A tryptophan sits midway along a strand on the surface of uridine kinase from Propionibacteriales, flanked by a histidine, leucines and arginines. That strand and its neighbours form the site for the nanobody mutants compared here. Every structure and outcome is computed rather than measured, with binding predicted from how a model judges the interface.

The target: MTRIVLLAGPSGSGKSRLAHAADALVVRLDDFYRDADAPDLPRTPHGFIDWDDVRTWDADGAVAALAHLVSEGFCELPVYSIAESKRLGWHRLDLGEHHVIVAEGIFAIQLMAIARDHGLAVEGLYLHRPGALVAALRFRRDLAQKRKAVPVLIRRGLDLWRAQPSLERSAVAAGFELVTMRKGLRALTAS

The starting nanobody: EVQLVESGGGLVQPGGSLTLSCAASGFLLSKYTTAWYRQAPGKKRELVAGITKKGYEAYMDSVKGRFTISRDNAKNSVYLQMNSLRAEDTAVYYCATKESDEYTFEPEDFPLWGQGTLVTVSS

Predicted complex (target, then binder):
């Protein structure tokens, strides 16, 4: 039986490394962002699109893709460009011989309730790591990928570090299990 | 010496077909994600199609259904079959590779690029 595991945690906490170590099939939830020119996107007080708001993200599309992957053995996933803030196209993902799907991204916590409302059986893991380490790992990663301006990356890292206890409480309230890397690996590889 | 060499470009009428080839030397394409990009004069370089290490295909919306990407590991080559060509497909086509198995196709993630092959779609 194929398991869907929603994997949450601060950016830079090691979510991708955990999924890879478990040989899980990864679905990147952040690829389901709406286009920047979509109507009625939420904005910050400074007038920028508030990409941390769940309304910028296509939750129904994410649930449909996960459901289709389990039921039909494949799905189509967006090819999303962060630089253009736009879906460019689609790619096919085959389930193959995988028994565990890891769906990871910023909105994994919110997806738990949405998946439940659609009748999709999901598990939740929240990868817990020290806040200072997470900020440093995220900053280094974002610099290496050159995805955002340095001042924005510094502010985002500090904001995420300050918000980590609230995110953990939200995850537990949504039914996520707090895990370390070792415990998470055991949970993902349990038969 | 690590290289990518594109070939197969040329002049074709609208509605016609071309097959582009990307041959790798110095490494195995089966170990890499390969993508085709194109750049028309005055425009940004844009994704056309990609094939991951595991063989999963990605297509830009404007080419889906008309173009097909494939990989032949025995020939260490990736191909782009372009059918039903349109004037807006006129561009220099580049192949690029990266080691990552992530399903992302940002041009900045690709360290190795070919020299490009020109495709002109004109009456």
């Amino acid at each position: 039986m194929t398991r869907i595991v929603l994997l949450a945690g601060p950016s830079g906490s090691g979510k991708s490394r955990l999924a890879h170590a478990a040989d899980a099939l990864v679905v990147r939830l952040d690829d389901f962002y709406r286009d920047a020119d979509a109507p009625d996107l939420p904005r910050t007080p400074h007038g920028f699109i508030d990409w941390d708001d769940v309304r910028t993200w296509d939750a129904d599309g994410a649930v449909a893709a996960l459901a289709h992957l389990v039921s039909e053995g494949f799905c189509e996933l967006p090819v999303y460009s962060i630089a253009e803030s736009k879906r460019l196209g689609w790619h096919r993902l085959d389930l193959g011989e995988h028994h565990v799907i890891v769906a990871e991204g910023i909105f994994a916590i919110q997806l738990m309730a949405i998946a439940r409302d659609h009748g999709l059986a999901v598990e939740g893991l929240y990868l817990h790591r020290p806040g200072a380490l997470v900020a440093a790992l995220r900053f280094r990663r974002d610099l290496a990928q050159k995805r955002k301006a340095v001042p924005v990356l510094i502010r985002r890292g500090l904001d995420l570090w300050r918000a980590q206890p609230s995110l953990e409480r939200s995850a537990v309230a949504a039914g996520f299990e707090l895990v370390t890397m070792r415990k998470g690996l055991r949970a993902l590889t349990a038969s | 010496e690590v290289q990518l060499v594109e070939s197969g470009g040329g002049l074709v009428q609208p509605g016609g077909s071309l097959t582009l080839s990307c041959a790798a030397s110095g490494f195995l394409l089966s170990k890499y994600t390969t993508a085709w990009y194109r750049q028309a004069p005055g425009k940004k370089r844009e994704l056309v199609a990609g094939i991951t290490k595991k063989g999963y295909e990605a297509y830009m919306d404007s080419v889906k259904g008309r173009f097909t990407i494939s990989r032949d590991n025995a020939k260490n080559s990736v191909y782009l079959q372009m059918n039903s060509l349109r004037a807006e497909d006129t561009a220099v086509y580049y192949c690029a590779t990266k080691e990552s198995d992530e399903y992302t196709f940002e041009p900045e993630d690709f360290p190795l690029w070919g020299q490009g092959t020109l495709v002109t779609v004109s009456s």

Residues are numbered sequentially along each chain, not by an antibody scheme. At the start, the binder's Glu57 and Tyr59 in CDR2 and Asp61 in the framework pair backbone to backbone with the target's Arg92, Trp90 and Leu88, respectively. CDR3 reaches across to target residues including Arg28, Val79 and Ser81. Each mutant is built on, and compared with, the best design so far, called the incumbent.

What does T104Y do in CDR3? Prediction: the mutant ranks lower. The binder's Thr104 rests against the target's Arg28, and with tyrosine there the model finds no reliable placement for the nanobody. The ring may be too large for a spot that accommodates threonine.

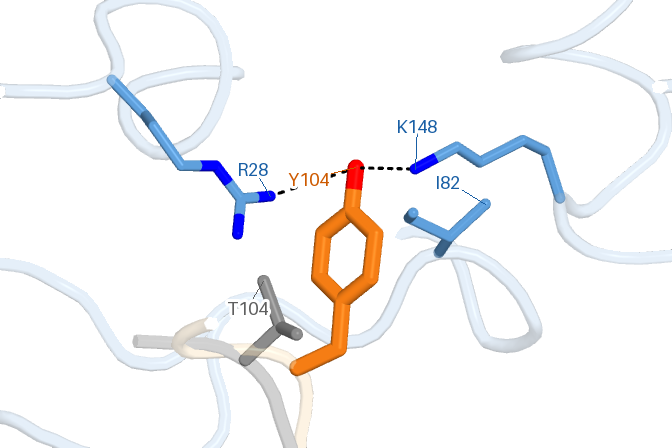
T104Y near the target's Arg28, Ile82 and Lys148, with the old side chain in gray, the new one in orange and target residues in blue. Dashes in these pictures mark polar contacts in a single prediction; a bond that most other predictions lack is treated as absent in the text.

How does E57H/Y59I/E106K fare? Prediction: it ranks below the incumbent. The two CDR2 positions supply backbone pairing, while Glu106 in CDR3 hydrogen bonds to the target's Ser81 and the backbone of Ile82. The mutant has no dependable pose. Lysine's side chain cannot accept hydrogen bonds as glutamate's does, which makes it a suspect, but the three replacements are not separated.

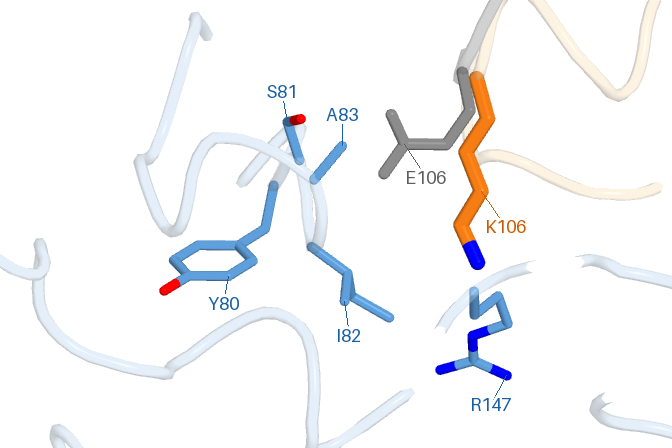
E106K laid onto the incumbent's pose, beside the target's Ser81, Ile82 and Ala83.

What comes of enlarging a CDR3 ring with Y103W? Prediction: a lower rank. The binder's Tyr103 lies against the target's His91 and Leu93, whereas the tryptophan mutant cannot be placed with confidence. A fused double ring plausibly fits this patch less well than a single one.

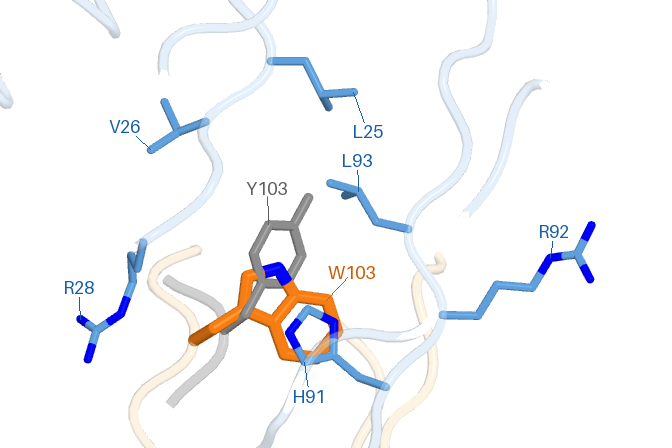
Y103W among target residues including Val26, His91 and Leu93.

Where does K54Q/Y56F/F105S land? Prediction: lower than the incumbent. In CDR2, Lys54 only grazes the target's His98, while Tyr56 leans on its Leu93 and Asp94 and hydrogen bonds to the Asp94 backbone. In CDR3, Phe105 meets the target's Val79. Serine would give up that hydrophobic contact, but with three changes and an uncertain pose, the cause stays open.

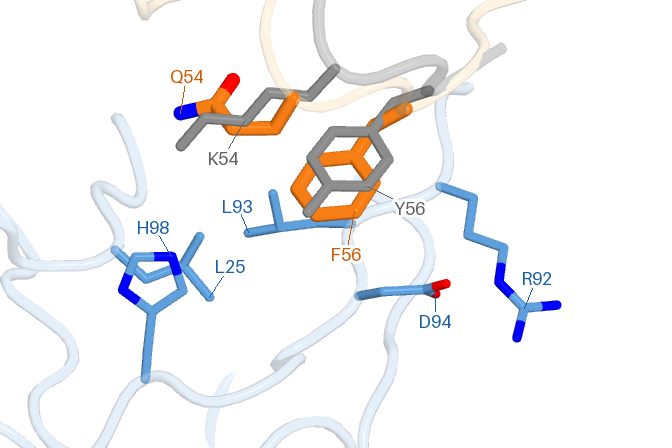
Y56F and K54Q with the target's Leu93, Asp94 and His98.

What about Y59F/T104E, one replacement each in CDR2 and CDR3? Prediction: this pair ranks lower. The binder's Tyr59 holds the target's Trp90 through the backbone, which phenylalanine could also do, and a glutamate at binder position 104 looks like a natural partner for the target's Arg28. Yet no convincing complex emerges, so an opposite charge nearby is no guarantee of a gain.

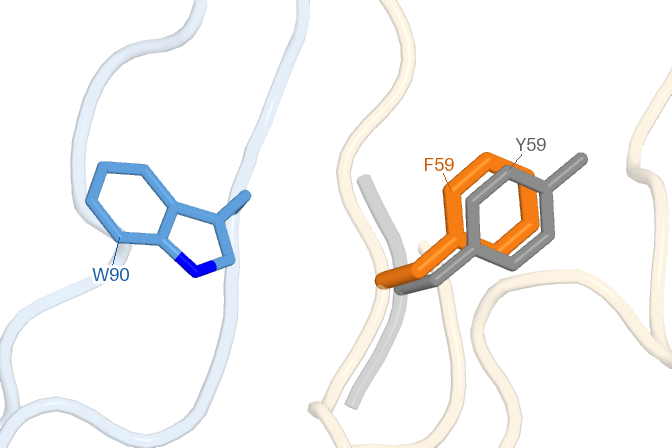
Y59F beside the target's Trp90.

How do the conservative CDR3 replacements Y103F/E106D compare? Prediction: the mutant ranks about level, and the incumbent stays. Phe103 keeps the contact with the target's His91 but loses Leu93. The shorter Asp106 still hydrogen bonds to the target's Ser81, though it no longer nestles against it or reaches the Ile82 backbone. Keeping a ring and a carboxylate seems to be enough here.

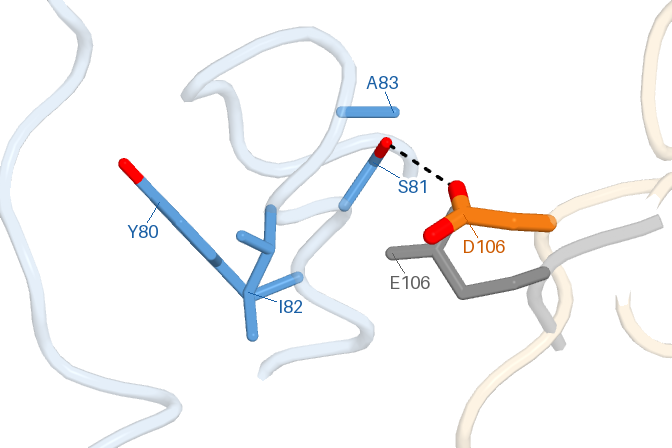
E106D next to the target's Tyr80, Ser81, Ile82 and Ala83.

What happens when that aspartate comes with a CDR2 change, in Y56I/E106D? Prediction: the mutant ranks lower. Its pose is too uncertain to show contacts. Since E106D is tolerated alongside Y103F, suspicion falls on Ile56, whose branched side chain may not cover the target's Leu93 and Asp94 as tyrosine does.

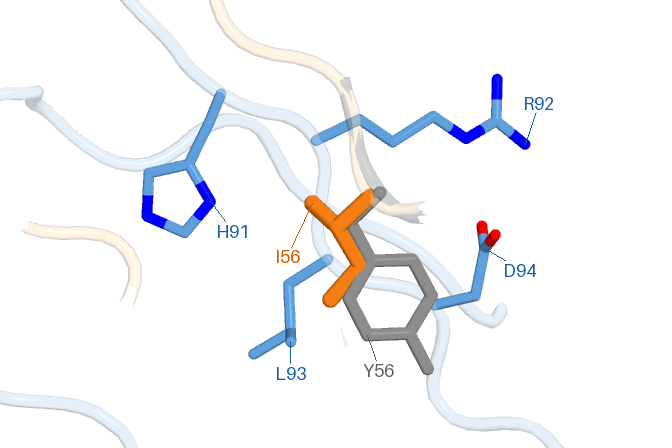
Y56I laid onto the incumbent's pose, by the target's Arg92, Leu93 and Asp94.

How does CDR2 respond to E57S/A58L? Prediction: the design ranks lower. The binder's Glu57 pairs with the backbone of the target's Arg92, and Ala58 tucks against the target's His91. The model cannot settle on a pose for the mutant. Leucine may crowd the paired strands, although the serine could also contribute.

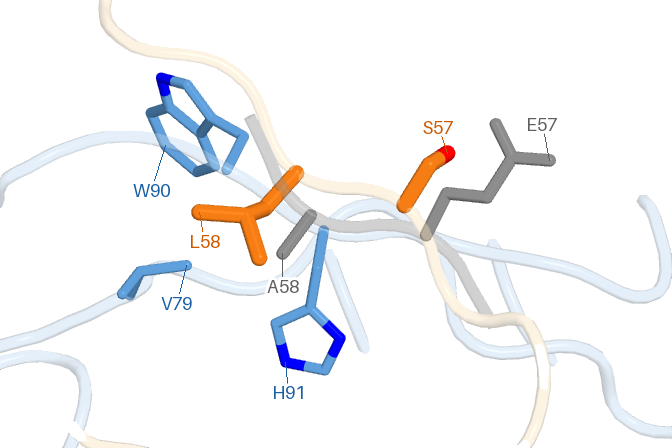
A58L and E57S facing the target's Val79, Trp90 and His91.

What is the effect of two aspartates, Y59D/E102D? Prediction: the mutant ranks higher and becomes the incumbent. Asp59 keeps the backbone bond to the target's Trp90, while position 102 in CDR3 goes from brushing the target's Arg28 to no lasting contact. Elsewhere, framework Met60 now settles against the target's Val79 and Leu88. In exchange, the binder loses the hydrogen bonds from Tyr56 and Glu57 and the close fit of Ala58 on the target's His91. The interface appears to shift, and neither replacement can be credited alone.

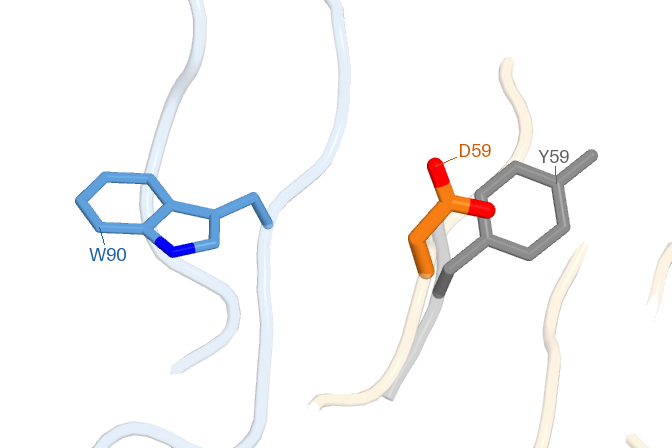
Y59D alongside the target's Trp90.

What does removing a single methyl group with A58G do? Prediction: the mutant ranks far lower. In this incumbent, Ala58 only skims the target's Val79, Trp90 and His91, yet glycine leaves the nanobody without a trustworthy pose. Such light contacts hardly explain the size of the drop. Glycine's flexibility may loosen the stretch of CDR2 that pairs with the target.

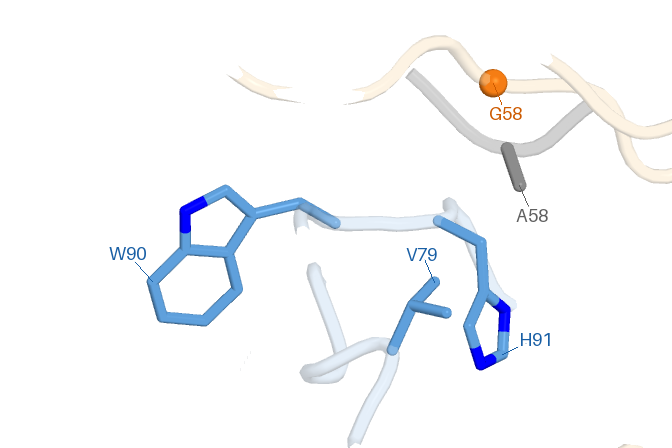
A58G laid onto the incumbent's pose, with the target's Val79, Trp90 and His91.

And adding a single hydroxyl in CDR3 with F105Y? Prediction: it ranks far higher, and Tyr105 is carried forward. This replacement stands alone, so the gain belongs to it. The contacts do not explain why, since both the old ring and the new one make only glancing contact with the target's Val79.

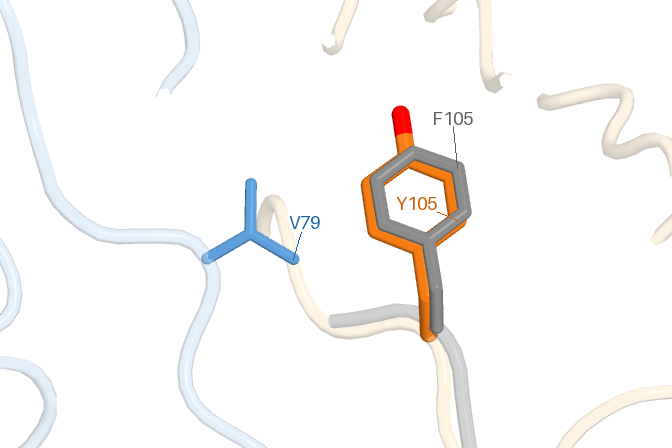
F105Y near the target's Val79.

How do three aliphatic side chains, A58L/D102L/Y103I, perform? Prediction: together they rank lower. Leu58 lightly touches the target's Trp90 and His91, and Leu102 finds no stable partner. Ile103 holds on to the target's His91 but not Leu93. In the framework, Met60 loses the target's Val79 while Asp61 gains packing against Leu88. The added hydrophobic surface seems to find little to cover.

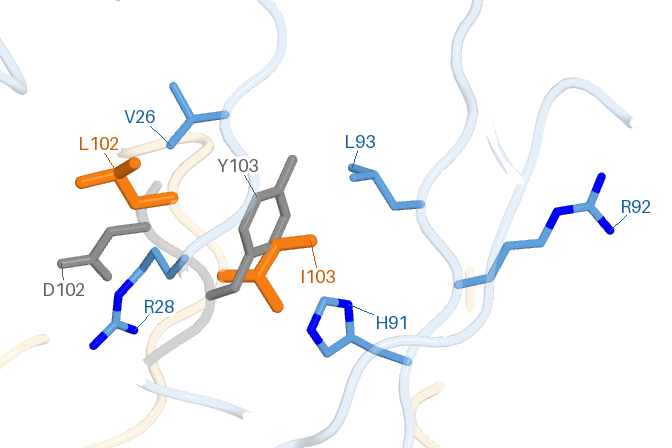
Y103I and D102L with the target's Arg28, His91 and Leu93.

What follows from turning an acid into an amide with E106Q? Prediction: a far lower rank. The incumbent's Glu106 sits against the target's Ser81, hydrogen bonding to it and to the backbone of Ile82 and Ala83. Gln106 instead bonds to the backbone of the target's Tyr80 and Ile82 and leans on Ile82. The two side chains are nearly the same size, so this pocket probably prefers a charged carboxylate, in which both oxygens accept hydrogen bonds.

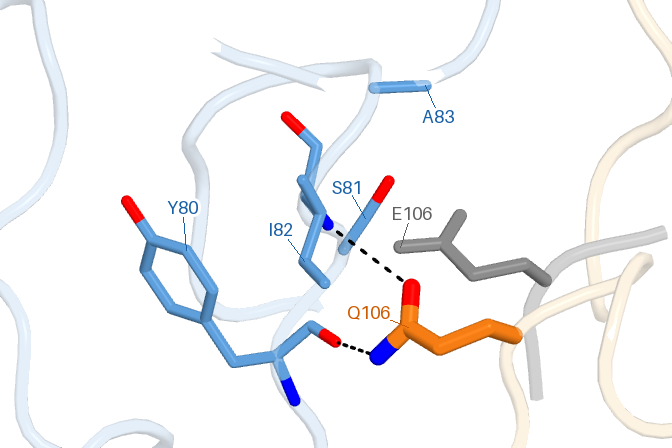
E106Q against the target's Tyr80, Ser81, Ile82 and Ala83.

Where does A58T, in CDR2, place? Prediction: it ranks below the incumbent. Threonine brushes the same target residues as alanine, Val79, Trp90 and His91, and the binder's Asp61 gains contact with the target's Leu88. No lost contact accounts for the result, though a branched side chain may be awkward so close to the target strand.

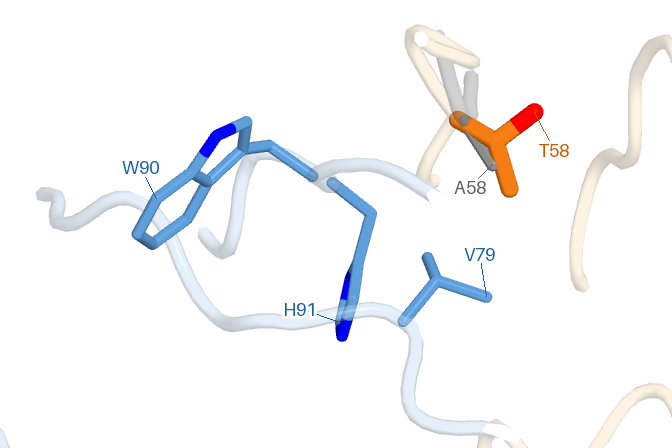
A58T opposite the target's Val79, Trp90 and His91.

What if two acids become aromatics, in E57F/D102Y? Prediction: the mutant ranks far lower. The binder's Glu57 has only faint contact with the target from Trp90 to Arg92, as does Asp102 with the target's Arg28. Even so, the mutant yields no credible pose. Added bulk or lost negative charge near these arginines could be responsible, at either position.

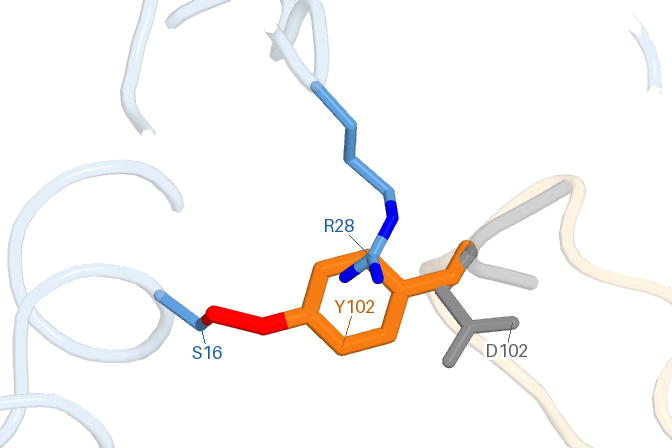
D102Y with the target's Ser16 and Arg28.

How does Y56F/D59E/D109S compare? Prediction: it ranks higher, and all three replacements pass into the incumbent. Phe56 lacks the hydroxyl to bond with the target's Asp94 backbone, but it lies against Arg92 as well as Leu93 and Asp94. Glu59 keeps the backbone bond to the target's Trp90, and position 109 in CDR3 has no persistent contact before or after. The binder's Glu57 and Ala58 regain their hold on the target's Arg92 and His91, while Glu106 loses its hydrogen bond to Ser81. CDR2 may be seated more snugly, but no replacement is isolated.

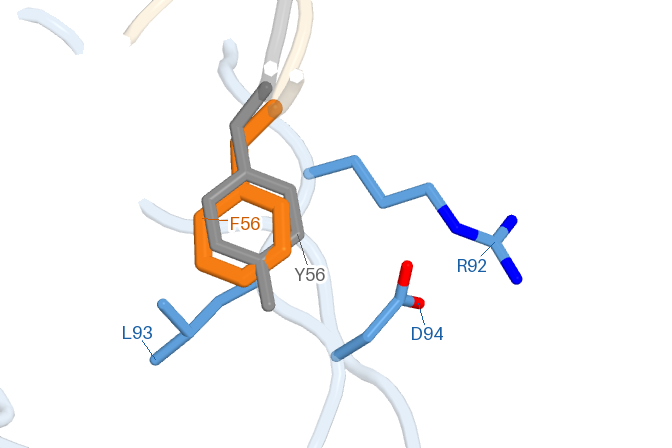
Y56F beside the target's Arg92, Leu93 and Asp94.

What does a flexible chain do in place of that ring, with F56M? Prediction: the rank is about unchanged, so Phe56 stays. Methionine keeps contact with the target's Arg92 and Asp94 and lets go of Leu93. An unbranched hydrophobic side chain can apparently stand in for the ring.

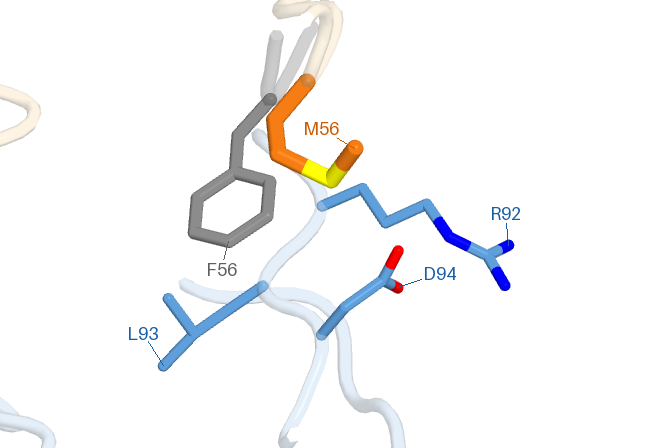
F56M with the target's Arg92, Leu93 and Asp94.

How does a more hydrophobic CDR2, K54L/A58Y/E59L, fare? Prediction: it ranks far lower. In the incumbent, Lys54 just reaches the target's His98, Ala58 fits against its His91, and Glu59 pairs with its Trp90. The mutant's placement is unreliable. Crowding by Tyr58 would agree with the other large residues tried there, though losing the acid at 59 or the lysine at 54 may matter too.

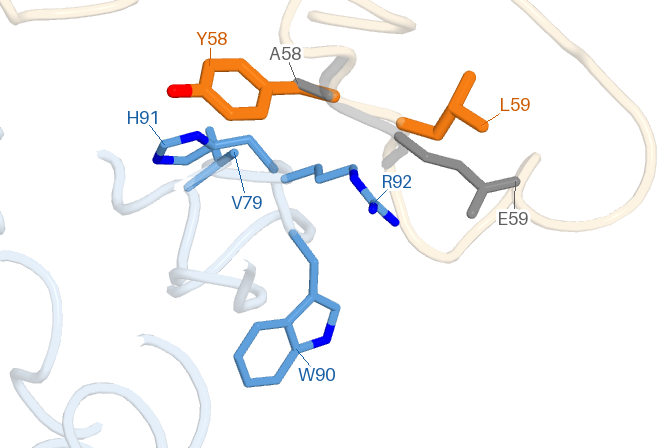
A58Y and E59L laid onto the incumbent's pose, by the target's Val79, Trp90, His91 and Arg92.

The best design overall is therefore the Y56F/D59E/D109S mutant, which differs from the start by Y56F/Y59E/E102D/F105Y/D109S. It ranks far higher than the starting nanobody, and its interface is predicted with confidence.

Its sequence: EVQLVESGGGLVQPGGSLTLSCAASGFLLSKYTTAWYRQAPGKKRELVAGITKKGFEAEMDSVKGRFTISRDNAKNSVYLQMNSLRAEDTAVYYCATKESDDYTYEPESFPLWGQGTLVTVSS

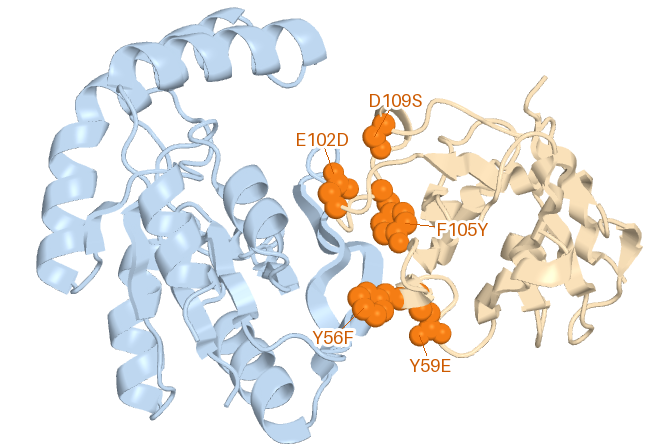
The whole final complex, with the target in pale blue, the binder in pale orange and the side chains that differ from the start as orange spheres.

The predictions favor a binder that runs alongside the target's strand, with positions 57, 59 and 61 pairing through the backbone with Arg92, Trp90 and Leu88. The binder's Met60 covers the target's Val79, Leu88 and Gly89, and Asp61 forms a salt bridge with its Arg87. Binder position 56 suits a ring or methionine, and position 58 does best with alanine. The higher-ranking designs carry an acid at 59, although that is never tested alone.

In CDR3, the predictions favor a single aromatic ring at 103 against the target's His91, threonine at 104 against its Arg28, and tyrosine at 105 despite its light contact. Position 106 calls for a carboxylate facing the target's Ser81 and Ile82. The replacements to avoid are glycine or larger side chains at 58, tryptophan at 103, tyrosine at 104 and loss of the acid at 106. With less certainty, the same goes for trading the acids at 57, 59 and 102 for bulky hydrophobic residues.